Engineer: The target is an (S)-ureidoglycine aminohydrolase cupin domain-containing protein from Pseudomonadota.

Target sequence: MKTRIWSGASSAPPLPIAETNASKNEDQTMTITAFGKYTAPKSTPITADLDGWKPVAGTPSMKTWIENKTADGKFLTGFWEAMPGTYHVTYKADELIHLFEGKVTLTEDGTGKTAQFSAGDSFQIDAGFVGTWKTEERIRKIFAIRIA

Starting minibinder: QKTDEAKEIIRDIAAKLADKGIKYSPSEVFELLKKDPSAIYNFFKGTGYSPTSLMFYTDEELEEAVRELESQ

Co-folded model of the target and the binder:
């Protein structure tokens, strides 16, 4: 079943290696991590759709920059970009969001309740949210995720 | 157990890399995830497989998963 586009003859190469890495903060340090400008994030983005995010309308796409993850792994911060389109989403962690650009409509499964946010807005999505994320205008945001 | 899902995903990553001729142990997969998670996640872009749920595990949980896989 598997097809090799490697030509099959070469030694196994290392994974495609992004050269950037968000600085790691040690738990006991007073280190400051600068993310820079949201228009030029420092890390190499994840360009694949994240698990729990399923396209359901249009041709949505995303990029995720993990700019920092604390040494214990419980606090992830970074930038995110999304192009117009709709995902169905399942949240397993709390996420604080500030929108630099764009417009989103969130709709909760079951209740049908909606919320809309645009550039300059801040909001939090709690773990357990299941619904749709409709990107109406290209989003650029900063996020913080706390893992319990 | 909470780490059971993480173990399966790490095992799957290692197996899928091996299918492409890249032999990484579970510990080496974890070290790459810490160093540059996009390298692993983007490798699977468009394949129909997504291991990105691993970002929602703590390092302690991932270390436990690796320890269990390598003790088998």
């Amino acid at each position: 079943m598997k097809t090799r586009i490697w030509s099959g003859a070469s030694s196994a190469p290392p994974l495609p290696i992004a050269e950037t890495n968000a600085s790691k903060n040690e738990d006991q340090t007073m280190t400051i991590t600068a993310f820079g400008k949201y228009t030029a994030p420092k890390s190499t983005p994840i360009t694949a759709d994240l698990d729990g995010w399923k396209p359901v309308a249009g041709t949505p796409s995303m990029k995720t920059w993990i700019e920092n993850k604390t040494a214990d792994g419980k606090f992830l911060t970074g930038f995110w970009e999304a192009m117009p389109g709709t995902y169905h989403v399942t949240y397993k962690a709390d996420e604080l969001i500030h929108l630099f650009e764009g417009k989103v409509t969130l709709t909760e499964d079951g209740t049908g309740k909606t919320a809309q946010f645009s550039a300059g807005d801040s909001f939090q999505i709690d773990a357990g949210f299941v619904g749709t994320w409709k990107t109406e205008e290209r989003i650029r945001k900063i996020f913080a995720i706390r893992i319990a | 157990q909470k780490t059971d899902e993480a173990k399966e995903i790490i095992r799957d990553i290692a197996a899928k890399l091996a299918d492409k001729g890249i032999k990484y142990s579970p510990s080496e997969v974890f070290e790459l995830l810490k160093k540059d998670p996009s390298a692993i996640y983007n490798f699977f872009k468009g394949t129909g497989y997504s291991p990105t749920s691993l970002m929602f595990y703590t390092d302690e949980e991932l270390e436990e998963a690796v320890r269990e896989l390598e003790s088998q």

Analyst: Every structure and every verdict on binding here is predicted rather than measured.

Engineer: The first candidate is S50->L, in a binder loop where the serine only grazes target D49, L50 and D51. How does it fare?

Analyst: It scores below the starting design, which remains the running best. The leucine just brushes target A48 and D49. As the pose shifts, binder T52 gains a hydrogen bond to target D49's backbone, while binder I22 leaves target W6. A greasy side chain probably finds little to bury itself against here.

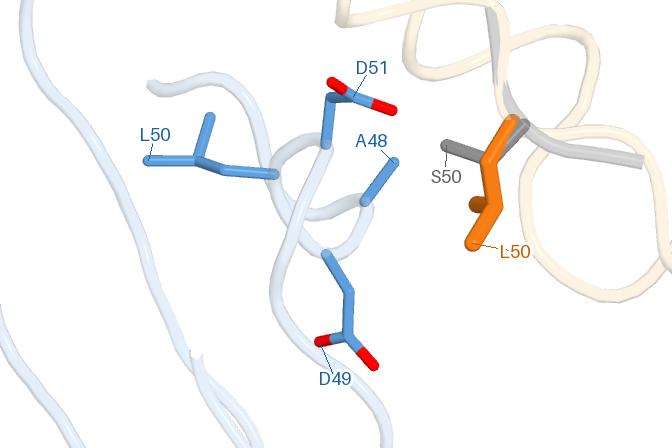
S50->L near target A48, D49, L50 and D51, with the old side chain gray, the new one orange and target residues blue. In every panel, a dashed line is a polar contact in that particular model; a bond that most other predictions lack is treated as absent in the text.

Engineer: What about D36->E? That loop aspartate makes only slight contact with target E19.

Analyst: It scores level with the running best and is not kept. The glutamate skims target P16 and T44, and binder F43 loses contact with target W6. Neither acid seems to have a firm partner.

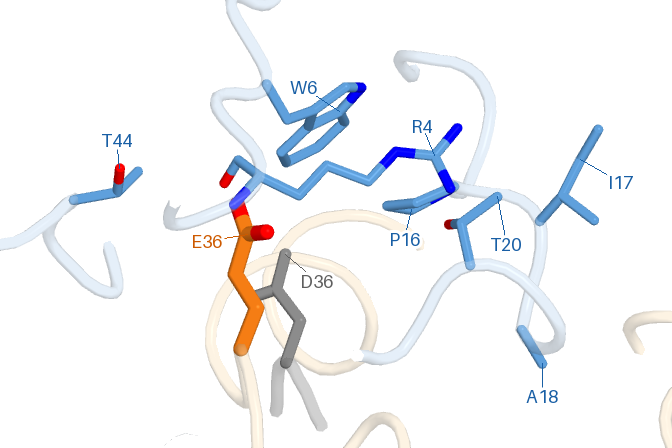
D36->E with target R4, W6, P16, I17, A18, T20 and T44.

Engineer: Take I22->L/A39->T. Binder I22, in a loop, rests against target W6 and L15, and A39, in helix 3, against target P16.

Analyst: The pair is computed to be strongly unfavorable and is dropped. The binder can no longer be placed reliably, so there are no new contacts to read, and neither mutation can be blamed alone.

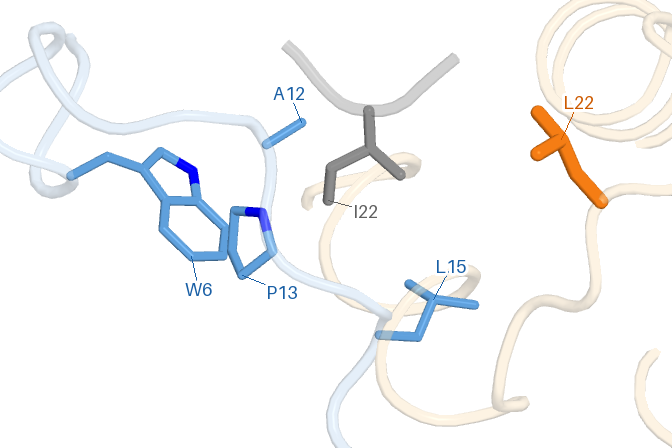
I22->L, with the variant laid onto the earlier pose, beside target W6, A12, P13 and L15.

Engineer: And D36->Y, replacing the aspartate near target E19 with an aromatic ring?

Analyst: It scores about even, so the aspartate stays. The tyrosine finds no lasting partner, and the pose moves, taking binder F43 off target W6 and L15. Position 36 appears to contribute little.

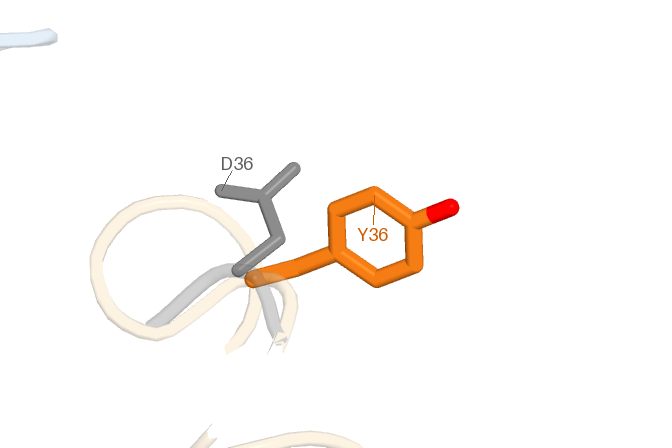
D36->Y, with the old binder laid onto the new pose and no target residue close enough to draw.

Engineer: What does Y24->L do? This loop tyrosine lies against target L15.

Analyst: It scores above the starting design and becomes the running best. The leucine has no stable contact with the target. The binder repositions: its S50 gains a hydrogen bond to target D49's backbone, its S38 leaves target T44, and its F43 leaves target L15. The benefit may come from the new pose, but the contacts don't settle it.

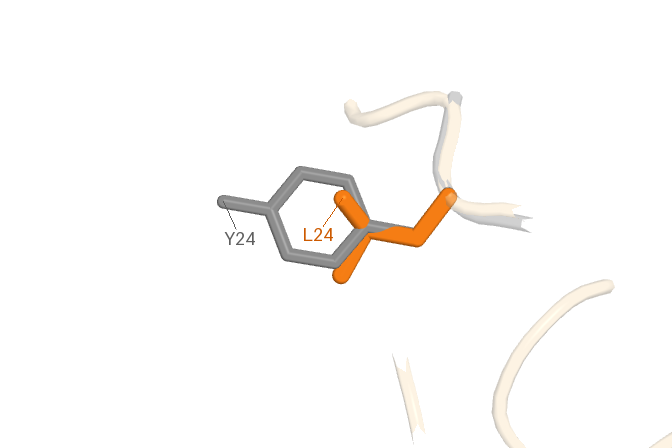
Y24->L, with the old binder laid onto the new pose and no target residue within drawing range.

Engineer: Consider D59->T in helix 5. The aspartate began with a salt bridge to target K69, but has no steady partner in the running best.

Analyst: That mutation is computed to be strongly favorable and is carried forward. The threonine hydrogen-bonds to the backbone of target A71, D72 and G73, and also meets D72 through packing and a backbone-to-backbone bond. A neutral hydroxyl plausibly suits this acidic turn better than another negative charge.

The pose changes too. Binder S38 trades hydrogen bonds to the backbone of target T44 and P45 for packing on T44. Binder K45 bonds to target T47, and binder T58 settles against target K74, whose like charge binder K2 no longer approaches.

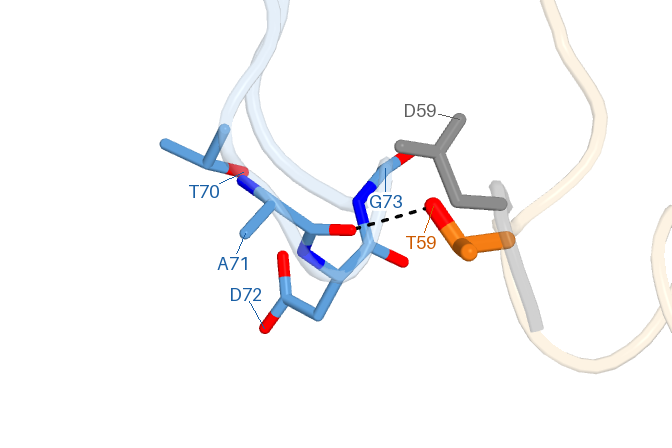
D59->T, with the old binder laid onto the new pose, beside target T70, A71, D72 and G73.

Engineer: How about L54->H in helix 4, where the leucine hardly reaches target K69?

Analyst: It scores far below the running best, so the leucine stays. Histidine makes the same faint contact, but the pose shifts: binder S38 leaves target T44, and binder N42 loses its packing on target I46 and its bond to target P45's backbone. Perhaps the leucine supports the binder's shape, keeping helix 3 in position.

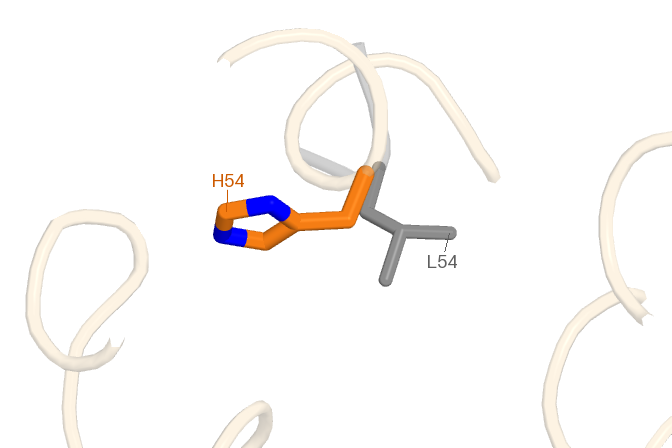
L54->H, with the old binder laid onto the new pose and no target residue near enough to show.

Engineer: What happens with Y49->F/S50->N? In this binder loop, Y49 has no regular target contact, and S50 is now only marginally in touch with target D49.

Analyst: The pair scores above the running best and replaces it. The phenylalanine has no regular contact either, while in an adjusted pose the asparagine hydrogen-bonds to target D49's backbone. An amide suits exposed backbone and may explain the gain, though neither mutation is tested alone.

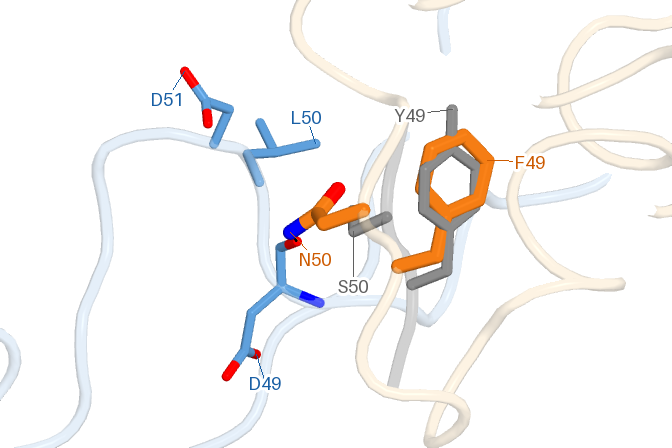
Y49->F/S50->N beside target D49, L50 and D51.

Engineer: Next is M55->L in helix 4. The methionine nestles among target L50, I66 and L76, and its backbone bonds to target K69.

Analyst: The computed effect is neutral, and methionine stays. In a shifted pose, leucine touches target I46 and I66 and keeps the K69 bond, while binder P37 leaves target I66. This hydrophobic patch seems to accept more than one shape.

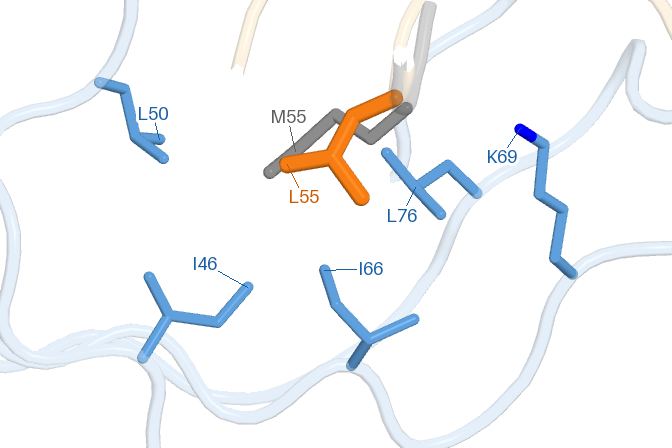
M55->L among target I46, L50, I66, K69 and L76.

Engineer: And Y57->F? That loop residue hydrogen-bonds to target K69 through its backbone.

Analyst: It scores much the same and is not adopted. The pose moves but the bond survives, as one would expect when it does not use the tyrosine's hydroxyl.

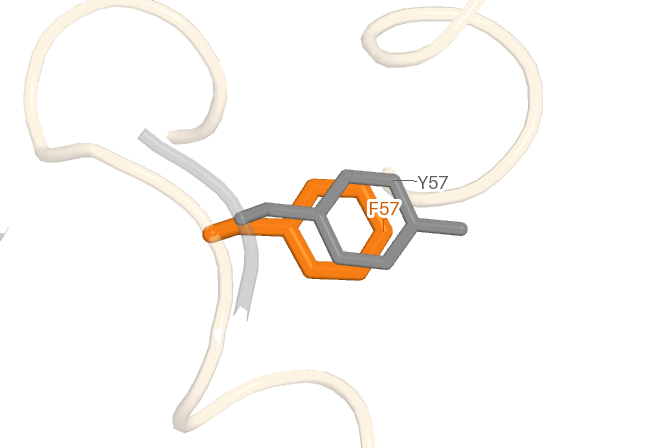
Y57->F, with no target residue close enough to draw.

Engineer: What of L32->N in helix 2, where the leucine has no consistent target contact?

Analyst: It ties with the running best, which stands. The asparagine bonds to the backbone of target R4 and W6. With the pose altered, binder L17 and I40 meet target W6, and binder E31 meets target T3. The contacts don't explain why this brings no gain; burying more of the target's N-terminal stretch may simply count for little.

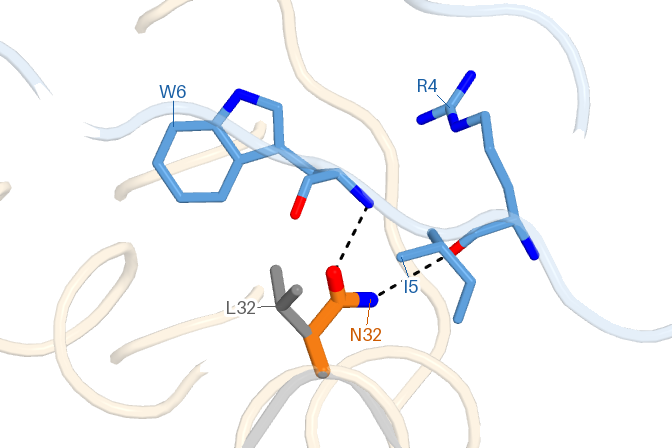
L32->N, with the old binder laid onto the new pose, beside target R4, I5 and W6.

Engineer: Suppose we take S38->A in helix 3. The serine sits against target T44 and I46.

Analyst: The score is essentially unchanged, so serine remains. Alanine touches the same residues, suggesting that a small side chain is enough and the hydroxyl is dispensable.

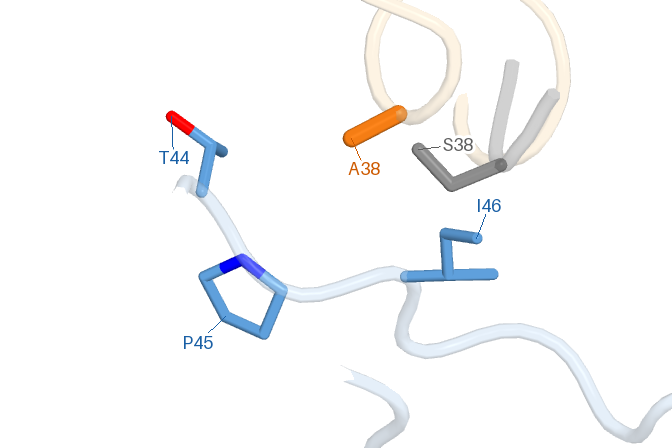
S38->A beside target T44, P45 and I46.

Engineer: Does S53->G matter? This helix 4 serine leans on target D51.

Analyst: It is computed to be neutral and is left out. Glycine scarcely reaches D51, and binder P37 loses target I66. Both contacts are probably minor.

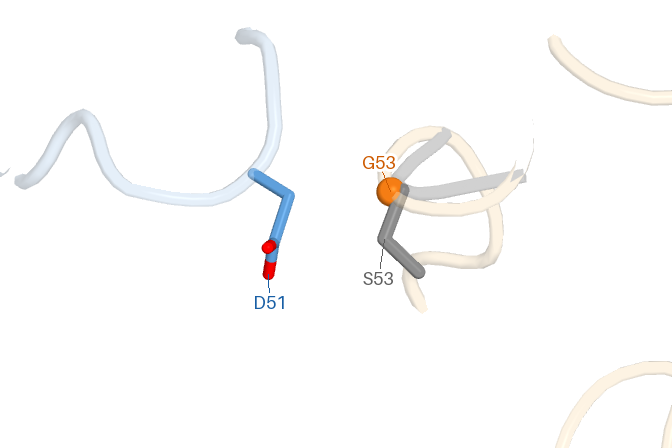
S53->G beside target D51.

Engineer: Now N50->F, replacing the loop asparagine that bonds to target D49's backbone.

Analyst: This is computed to be strongly unfavorable, and asparagine stays. The ring has no stable contact. Binder T52 picks up a bond to target D49's backbone and binder M55 reaches target I46, but binder P37 and F56 lose target I66 and L76, respectively. Together with the earlier leucine, this suggests position 50 needs a polar side chain.

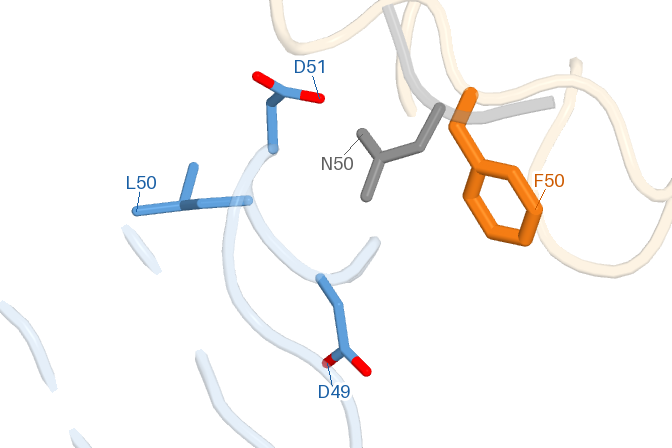
N50->F beside target D49, L50 and D51.

Engineer: What about M55->V, a shorter side chain where methionine touches target L50, I66 and L76 and its backbone bonds to target K69?

Analyst: It scores on a par with the running best and is not kept. Valine retains only the I66 contact. The pose shifts, binder P37 leaves target I66, and binder K45 loses a bond to target T47. The contacts don't explain such tolerance, though valine, like leucine, keeps the position hydrophobic.

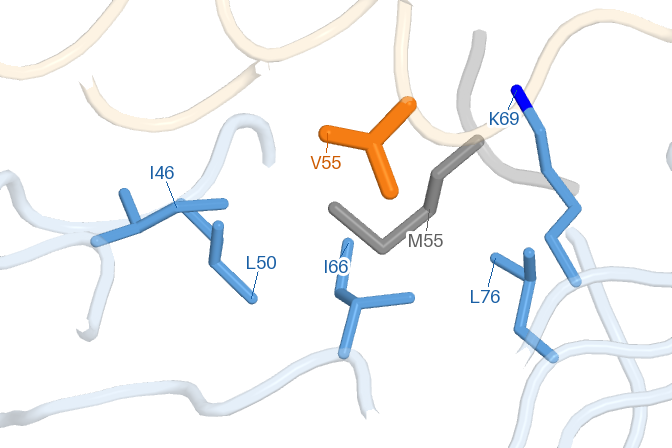
M55->V with target I46, L50, I66, K69 and L76.

Engineer: How does T52->V fare? The helix 4 threonine presses against target L50 and hydrogen-bonds to target D51's backbone.

Analyst: The candidate scores far below the running best and is set aside. Valine keeps the L50 contact but cannot make the bond. In the shifted pose, binder F56 moves from target L76 to D51 and I147, and binder P37 leaves target I66. Since valine is nearly threonine's shape, the missing hydroxyl is the likely cause.

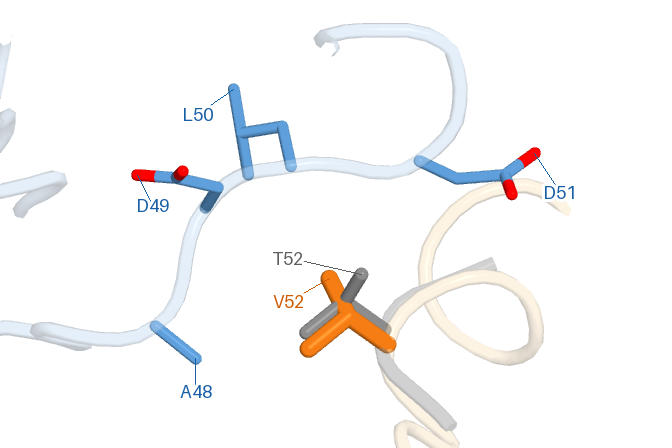
T52->V beside target A48, D49, L50 and D51.

Engineer: And S38->A/M55->L together? The serine touches target T44 and I46; the methionine touches target L50, I66 and L76, with its backbone bonded to target K69.

Analyst: The combination scores level, so the running best holds. Alanine keeps the serine's contacts, leucine meets target I46 and I66 and retains the K69 bond, and binder P37 leaves target I66. Each mutation is neutral alone, and pairing them reveals no hidden benefit.

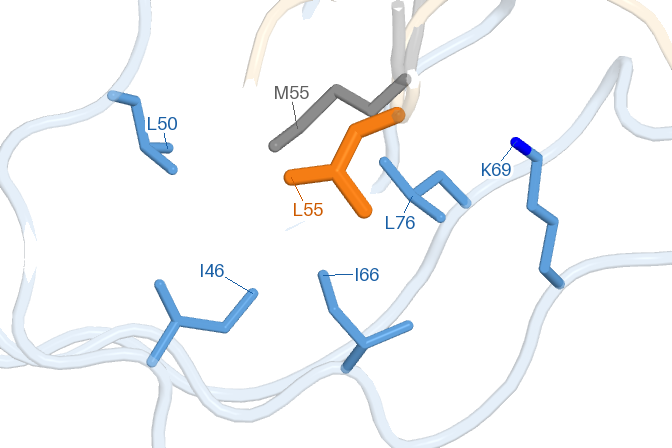
M55->L from this pair, among target I46, L50, I66, K69 and L76.

Engineer: Which design comes out best overall?

Analyst: The one carrying Y24->L/Y49->F/S50->N/D59->T. It scores far above the start, and its interface is predicted with confidence.

Its sequence: QKTDEAKEIIRDIAAKLADKGIKLSPSEVFELLKKDPSAIYNFFKGTGFNPTSLMFYTTEELEEAVRELESQ

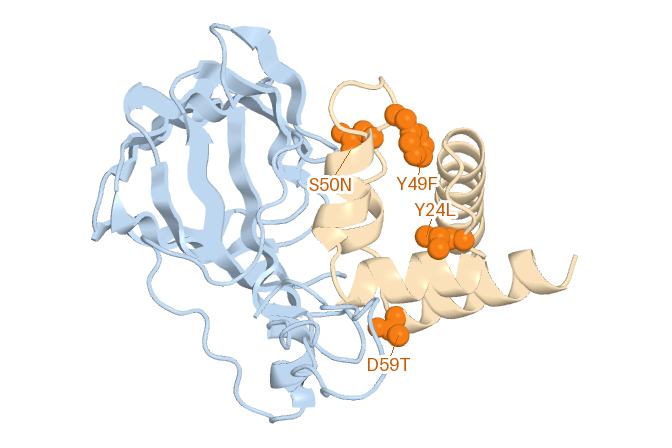
The whole final complex, with the target pale blue, the binder pale orange and side chains that differ from the start as orange spheres.

Engineer: So what does this target want from a binder?

Analyst: The predictions favor neutral polar side chains that hydrogen-bond to its loop backbone: binder T59 at target A71 to G73, binder T52 at target D51, and binder N50 at target D49. Binder N42 and K45 add bonds along target P45 to T47, though neither is varied here.

Between those loops, they favor hydrophobic packing, with binder Y41 on target I46, binder F56 on target L76, and binder M55 on target L50, I66 and L76. Leucine or valine also serves at binder position 55, serine or alanine at 38, and either tyrosine or phenylalanine at 57. Leucine is preferred to tyrosine at 24, despite making no steady contact.

In the binder, the predictions argue against hydrophobic side chains at 50, losing the hydroxyl at 52, aspartate at 59, histidine at 54, and the I22->L/A39->T pair. Extra contacts around target W6 bring no predicted gain once the loops are engaged.